# Side-chain swaps in a nanobody directed at a FeoA-like domain

The chemical problem at this site is to cover a mixed surface: leucine-rich helices lie beside a strand with exposed backbone, and charged and polar groups border both. The target is a ferrous iron transporter FeoA-like domain-containing protein from the Terrabacteria group, and the binder is a nanobody. All structures and outcomes here are computed, and none has been confirmed by experiment.

Target sequence: MPLTIAPIETDLTILKLTLTDEKLLKHLESLGFVSGASIKILARNKSGHIIQIQEGRLALDFDVSNHILVKW

Starting nanobody: QVQLVESGGGLVQAGGSLRLSCAVSGRSVSTYSTGWFRQAPGKEREFVATILPGGGETLYADSVKGRFTISRDTAKNMVFLQMNSLKIEDTALYYCAVASSPHIIQFDSPGEYAYWGQGTQVTVSS

Computed backbone of the complex, before any changes:
């Protein structure tokens, strides 16, 4: 399921990234977005998603978020 | 060419207020996150606040939440930091910075910001 429909404040597991933009993909991977990684949505707002991953907090727009497949 | 120019720093008594301004050219503050960081002597740059693109969601370090307010004027392409209830520990060189990516940002990490101003000094005295 895409991150955009996942519940907030819930431990999510990344299944895969469906991005085709190599720069964006490498940037996400450098921030720990890999299959099996645990993430949590802290907020969903007009600009996109605020994400907790490991020790970092990220802001992602909706386009990027829609290409992150997760389970919960 | 991207340039950021901070202004509004100065000497202020504890409990006082200051308003910092950041004039941004070469990047739109409505498209890229613009934030404030600060650095005290002998310390690493510390995240203060950022304002996200689009809807303008604001994010703050815990140490300033409730005292500082970030805002922007998209028509003038400026970002502001209203600092209230200033403490001695707020003394630092304050930088504005513009994010590298319009899509993804680890907003509390200085490495995620591509362009930086020269800084404006804020000194809080007792």
């Amino acid at each position: 399921m895409p991150l955009t429909i996942a519940p907030i404040e819930t431990d999510l597991t990344i299944l895969k990234l469906t991005l085709t933009d190599e720069k964006l993909l490498k940037h996400l991977e450098s921030l720990g977005f890999v299959s099996g990684a645990s993430i949590k949505i802290l907020a969903r707002n007009k600009s996109g998603h605020i994400i907790q991953i490991q020790e970092g907090r990220l802001a992602l727009d909706f386009d990027v978020s829609n290409h992150i497949l997760v389970k919960w | 060419q991207v340039q950021l120019v901070e202004s509004g720093g100065g000497l202020v008594q504890a409990g006082g207020s200051l308003r910092l301004s950041c004039a941004v050219s070469g990047r739109s503050v409505s498209t890229y996150s613009t934030g404030w960081f600060r650095q005290a002597p002998g310390k690493e740059r510390e995240f203060v606040a950022t304002i996200l693109p689009g809807g303008g969601e604001t994010l703050y370090a815990d140490s300033v939440k409730g005292r500082f307010t970030i805002s922007r004027d998209t028509a003038k392409n400026m970002v502001f930091l209203q600092m209230n209830s200033l403490k001695i520990e707020d003394t630092a060189l304050y930088y504005c910075a513009v994010a590298s990516s319009p899509h993804i940002i680890q907003f509390d990490s200085p490495g995620e910001y591509a362009y930086w101003g020269q800084g404006t000094q804020v000194t809080v005295s007792s």

Numbering is sequential along each chain and follows no antibody scheme. Initially, the binder's CDR3 loop sets Ile104 against the target's helical Leu24, His27 and Leu28 and strand residue Leu60. Binder His103 and Ile105 form backbone hydrogen bonds with target Asp61 and Ala59, while CDR2 lies near target Asn45, Ser47 and Ile50. Each trial modifies the best design so far and is compared with it.

## Trial 1: P102L and D108N

Swapping in P102L and D108N in CDR3 is predicted to diminish binding. Binder Pro102 only grazes target Asp61, whereas Asp108 forms a salt bridge with target Arg57. The variant cannot be placed with confidence, so its contacts are unknown. Losing the negative charge or proline's backbone restraint could be responsible, and the starting design stays.

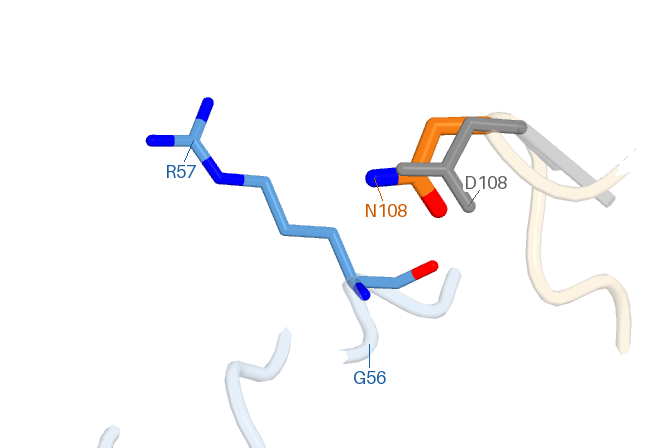
D108N near target Gly56 and Arg57, with the old side chain gray, the new one orange and target residues blue, as in all close-ups. Only one of the repeated predictions is pictured each time, with dashes for its possible hydrogen bonds; the description keeps to bonds found in a majority of the models.

## Trial 2: S101N and F107W

With S101N and F107W in CDR3, predicted affinity rises sharply. Binder Ser101 merely brushes target Leu24 and His27, but Asn101 rests against Leu24. Trp107 keeps the phenylalanine's contacts with target Arg57 and Leu58 and extends to Ile50 and Ala59, suggesting that the broader indole covers the strands better. Either swap may contribute, and both are carried forward.

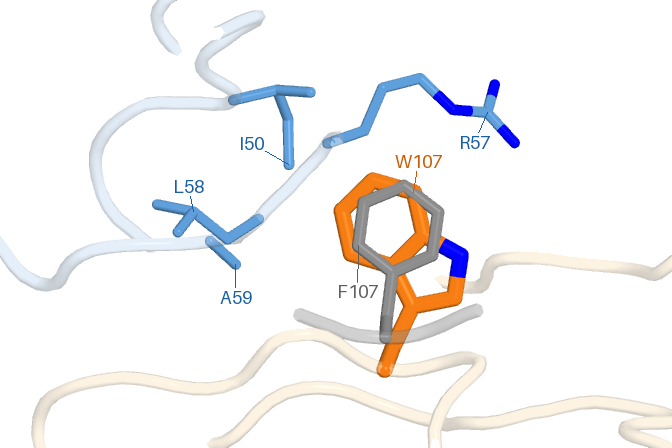
F107W with target Ile50, Arg57, Leu58 and Ala59.

## Trial 3: P53A and N101Y

Combining P53A in CDR2 with N101Y makes the nanobody less likely to bind, by the model. Binder Ala53 retains the backbone hydrogen bond to target Ser47. Tyr101 leans on target His27 instead of Leu24, and binder Ile104 gains target Leu31 while losing His27 and Val64. The bulky ring may disturb CDR3, or alanine may loosen CDR2. Neither is kept.

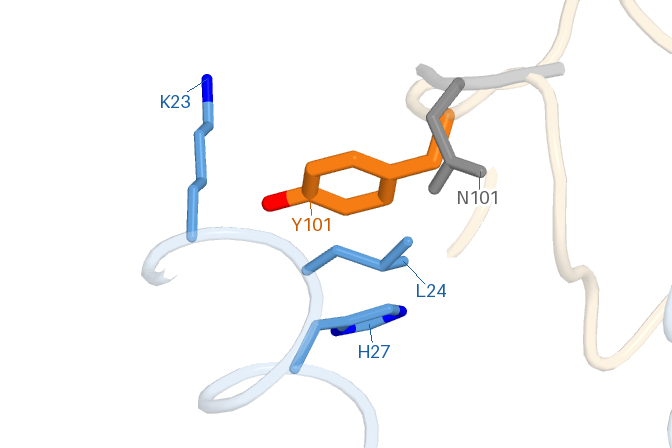
N101Y beside target Lys23, Leu24 and His27.

## Trial 4: Q106W

The CDR3 swap Q106W is expected to reduce affinity greatly. Binder Gln106 sits lightly by target Leu31, Gly56, Arg57 and Leu58. Tryptophan presses against Leu31, Gly56 and Leu58, but binder Ile104 loses target Val64. The added packing may come at the cost of shifting the loop, so glutamine remains.

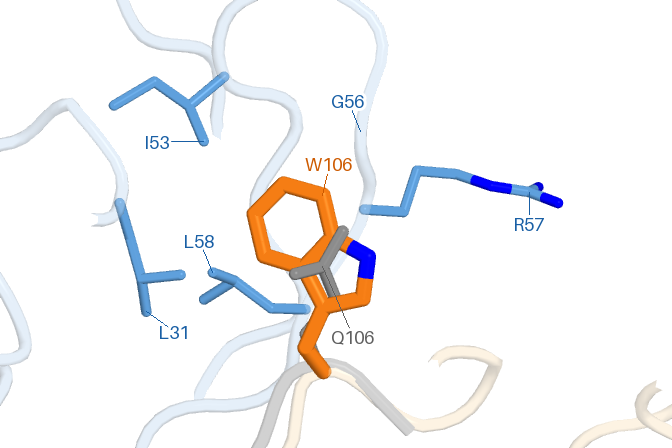
Q106W among target Leu31, Ile53, Gly56, Arg57 and Leu58.

## Trial 5: I104F

I104F, in the middle of CDR3, is predicted to boost binding. Binder Ile104 touches target Leu24, His27, Leu28, Leu60 and Val64. Phenylalanine trades Val64 for Leu31 and keeps the rest, and its flat, nonpolar ring plausibly fills this leucine-lined pocket better. Binder Gly55 loses its backbone hydrogen bond to target Ser47, yet Phe104 joins the best design so far.

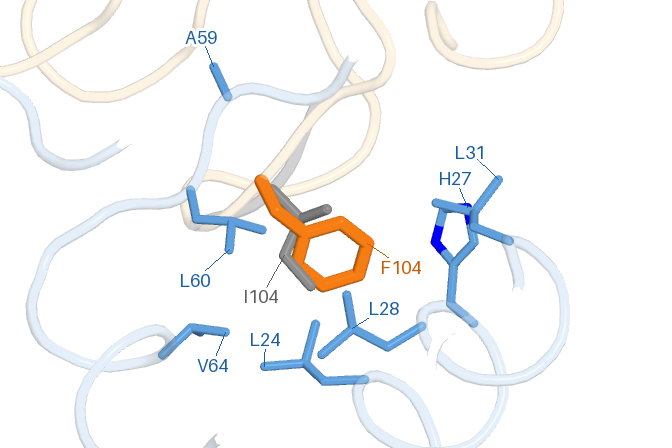
I104F with target Leu24, His27, Leu28, Leu31, Ala59, Leu60 and Val64.

## Trial 6: G55T and D108E

Predicted affinity increases with G55T in CDR2 and D108E in CDR3. Where binder Gly55 only skims target Lys46 and Ser47, threonine packs against Lys46 and hydrogen-bonds to Ser47 through both backbone and side chain. Glu108 preserves the salt bridge with target Arg57, while binder Leu52 loses contact with Ser47. The new polar contacts offer a plausible explanation, although the longer acid may also help. Both swaps are retained, and in this design Phe104 also reaches target Val64.

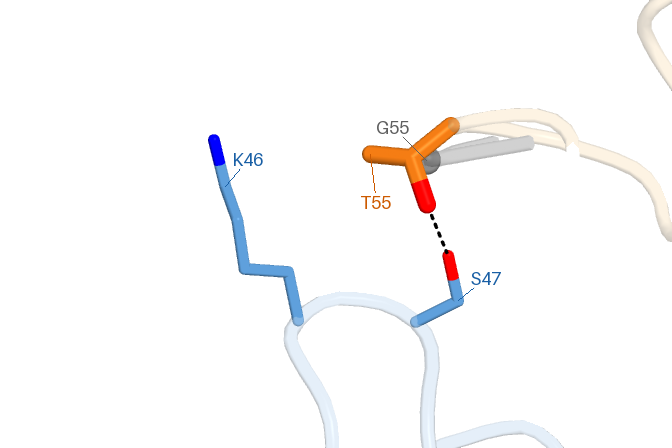
G55T next to target Lys46 and Ser47.

## Trial 7: F104W and E108Q

F104W together with E108Q leaves the design far less likely to bind, by the model. No reliable complex emerges to show what becomes of binder Phe104's pocket contacts or Glu108's salt bridge. Tryptophan may be too large for the pocket, and neutral glutamine cannot complement the charge of target Arg57. The pair is discarded.

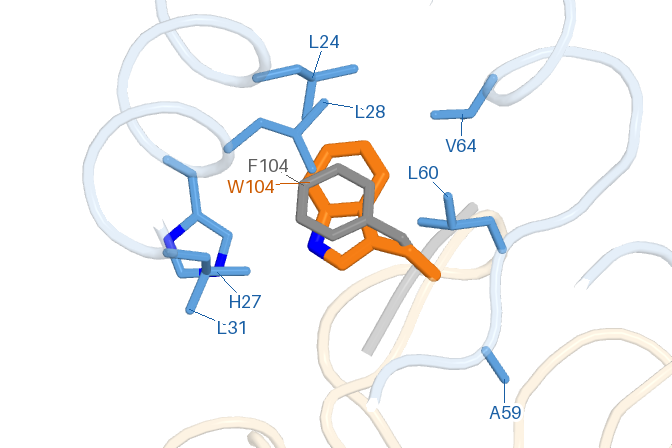
F104W with target Leu24, His27, Leu28, Leu31, Ala59, Leu60 and Val64.

## Trial 8: S100K

After S100K in CDR3, predicted affinity is essentially unchanged. Serine and lysine alike make only glancing contact with target His27. This peripheral binder position seems to tolerate a long, charged side chain without benefiting from it, and serine stays.

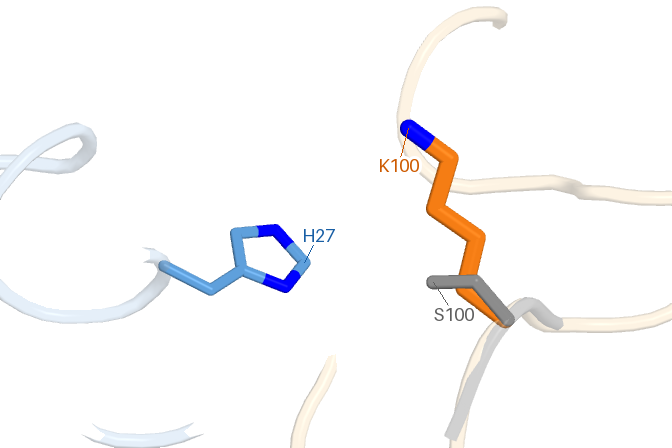
S100K near target His27.

## Trial 9: N101S

N101S restores the original serine, and predicted affinity falls steeply. The shorter side chain hardly reaches target Leu24, against which asparagine packs, and binder Phe104 loses target Val64. Because this swap stands alone, it shows that Asn101 matters in this modelled design, perhaps by helping to seat the loop against the helix. Asparagine is kept.

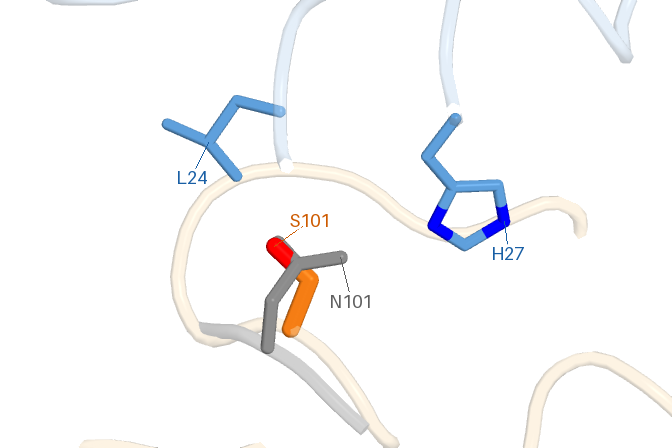
N101S beside target Leu24 and His27.

## Trial 10: L52M and P102K

Pairing L52M in CDR2 with P102K in CDR3 is expected to reduce affinity. Binder Met52 lies against target Ala59 just as leucine does, and Lys102, like proline, scarcely meets target Asp61, so no salt bridge appears. The contacts do not explain the decline, though both new residues are more flexible. Neither is adopted.

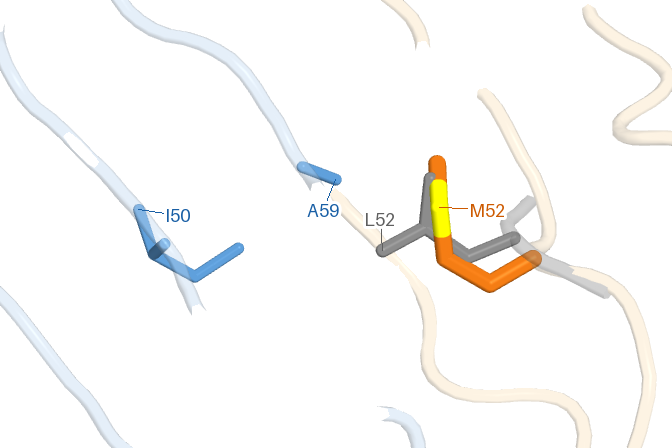
L52M with target Ile50 and Ala59.

## Trial 11: I105L and Q106Y

Predicted affinity decreases markedly with the adjacent swaps I105L and Q106Y. Binder Leu105 maintains the backbone hydrogen bond with target Ala59. Tyr106 packs against target Leu58 but gives up the hydrogen bond that Gln106 now makes to the backbone of target Glu55, and binder Phe104 loses target Val64. As with Q106W, an aromatic ring may fit poorly here, although losing isoleucine's strand-favoring shape could also matter. Both swaps are dropped.

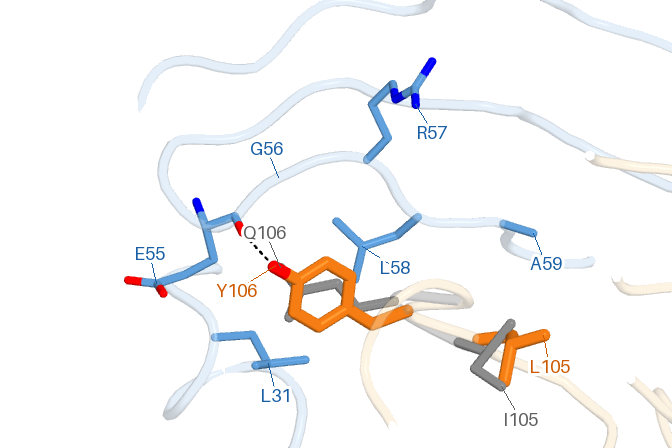
Q106Y and I105L with target Leu31, Glu55, Gly56, Arg57, Leu58 and Ala59.

## Trial 12: F104I and W107F

Returning to the starting residues with F104I and W107F is predicted to diminish binding substantially. Binder Ile104 exchanges target Leu31 for Leu58, and Phe107 loses target Ile50 and Ala59. The backbone of target Arg57 gains hydrogen bonds to binder Phe107 and Glu108, and binder Tyr60 and Gln106 make new contacts too. However, binder Asn101 leaves target Leu24 and Glu112 leaves target Leu31. The rearrangement apparently cannot compensate for the smaller side chains, so Phe104 and Trp107 remain.

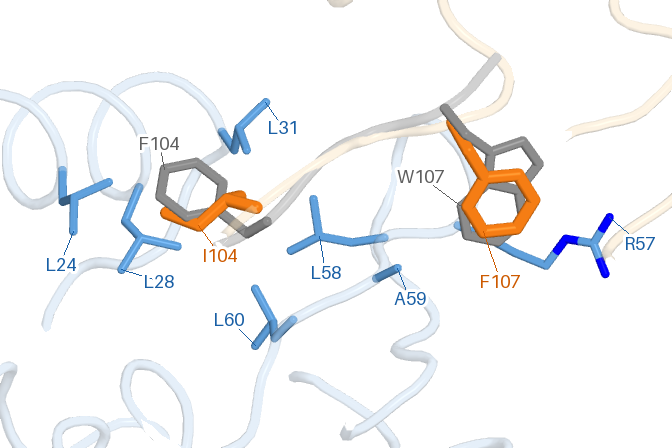
F104I and W107F with target Leu24, Leu28, Leu31, Arg57, Leu58, Ala59 and Leu60.

## Trial 13: F104L and E112L

With F104L and E112L in CDR3, the model finds the nanobody much less likely to bind. Beforehand, binder Phe104 fills the pocket, while Glu112 hydrogen-bonds to target His27 and touches Leu31. The variant's position on the target is uncertain. Leucine offers less surface at 104 and no side-chain hydrogen bond at 112, and either could account for the result. The pair is set aside.

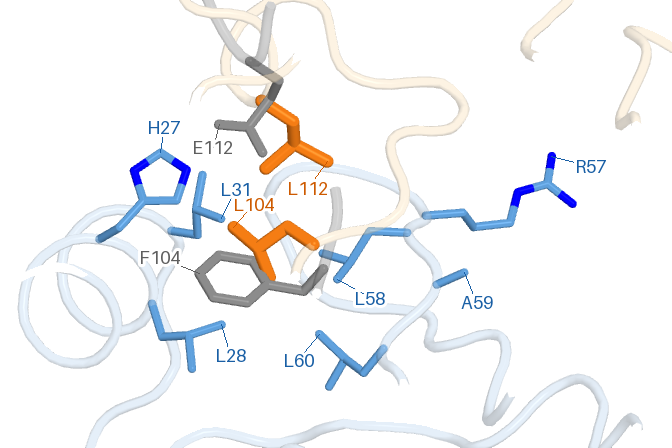
F104L and E112L with target His27, Leu28, Leu31, Arg57, Leu58, Ala59 and Leu60.

## Trial 14: T55I and H103T

T55I with H103T brings a large fall in predicted affinity. Binder Ile55, lacking a hydroxyl, loses the hydrogen bonds to target Ser47 and the packing against Lys46. Thr103 keeps the backbone pairing and packing with target Asp61, but not histidine's side-chain hydrogen bond to it or its reach to Leu24 and Val64. Binder Asn101 and Phe104 also lose target Leu24 and Val64, respectively. With contacts lost from both loops, the cause cannot be assigned to one swap, and neither is kept.

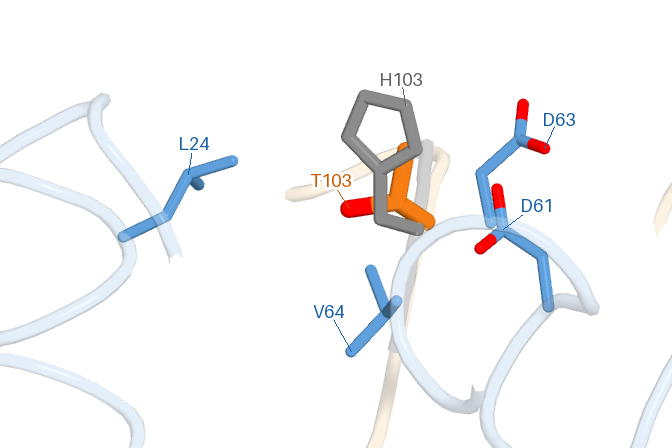
H103T with target Leu24, Asp61, Asp63 and Val64.

## Trial 15: F104Q and W107E

The swaps F104Q and W107E are expected to reduce affinity severely. They replace the binder rings that occupy the target's pocket and cover its strands, and the model settles on no dependable arrangement. An amide and a carboxylate are presumably costly to bury against such largely nonpolar surfaces. The best design so far is unchanged.

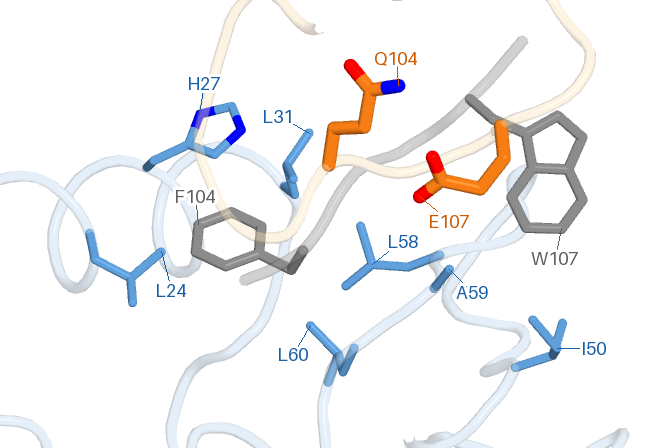
F104Q and W107E with target Leu24, His27, Leu31, Ile50, Leu58, Ala59 and Leu60.

## Trial 16: N101Y and F104Y

When N101Y accompanies F104Y, predicted affinity decreases sharply. Binder Tyr101 spreads beyond target Leu24 to Lys23 and His27. Tyr104 adds target Leu58 and a hydrogen bond to His27, but loses Val64. These mostly added contacts do not explain the result, though crowding at 101 or a partly buried hydroxyl at 104 might. Neither tyrosine is carried forward.

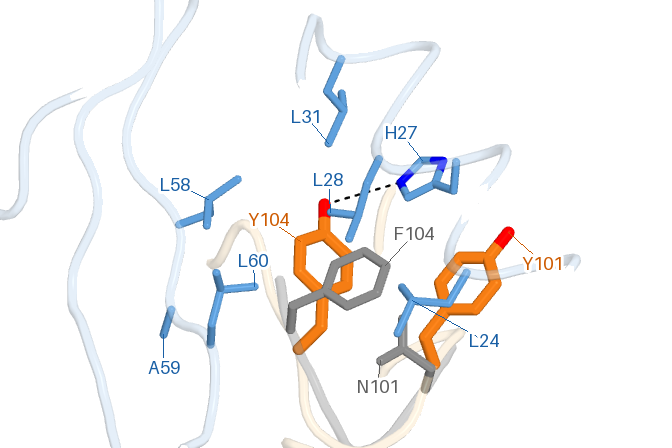
F104Y and N101Y with target Leu24, His27, Leu28, Leu31, Leu58, Ala59 and Leu60.

## Trial 17: W107H

On its own, W107H is predicted to diminish binding greatly. Binder Trp107 spans target Ile50, Arg57, Leu58 and Ala59, whereas the histidine variant yields no trustworthy placement. Aromatic character alone seems insufficient, probably because imidazole is smaller and more polar than indole. Tryptophan stays.

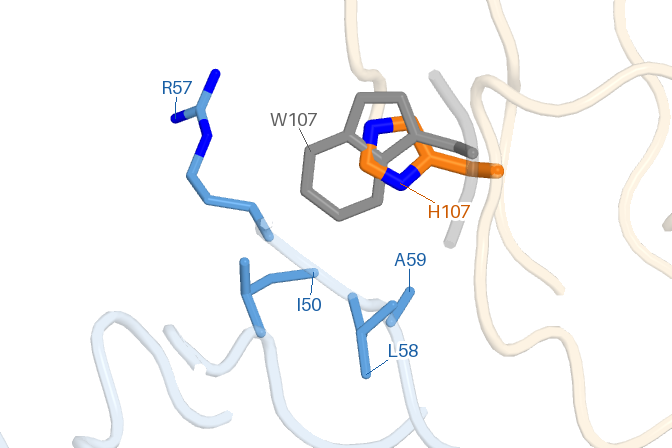
W107H with target Ile50, Arg57, Leu58 and Ala59.

## The best design overall

The best design comes from trial 6 and carries G55T, S101N, I104F, F107W and D108E. Its interface is modelled with confidence, and its predicted affinity is far above that of the starting nanobody.

Final sequence: QVQLVESGGGLVQAGGSLRLSCAVSGRSVSTYSTGWFRQAPGKEREFVATILPGTGETLYADSVKGRFTISRDTAKNMVFLQMNSLKIEDTALYYCAVASNPHFIQWESPGEYAYWGQGTQVTVSS

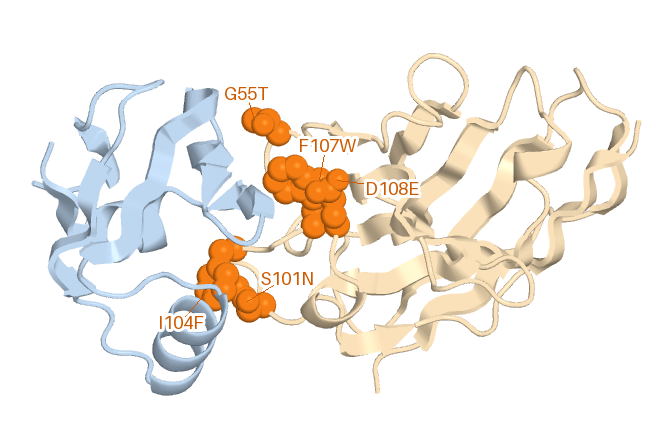
The final complex, with the target pale blue, the binder pale orange and side chains that differ from the start as orange spheres.

## What this target wants from a binder

The predictions favor a CDR3 that pairs its backbone with target Ala59 and Asp61 and presents large, nonpolar rings. Phenylalanine at binder position 104 suits the pocket formed by target Leu24, His27, Leu28, Leu31, Leu60 and Val64. Tryptophan at 107 suits the strand surface at target Ile50 and Arg57 through Ala59.

Around these, the favored binder residues are polar: Asn101 against target Leu24, His103 at Asp61, Gln106 at the Glu55 backbone, an acid at 108 facing Arg57, Glu112 at His27 and Thr55 at Ser47. Of these, only positions 101 and 106 are tested by single swaps. Position 100 appears tolerant.

The predictions argue against serine at 101, tryptophan at 106 and histidine at 107. Paired swaps suggest, less firmly, avoiding tyrosine at 101 or 106, other residues at 104, neutral amides at 108 and the removal of Pro102. Added bulk can create contacts while lowering predicted affinity, so a side chain's fit appears to matter more than how much it touches.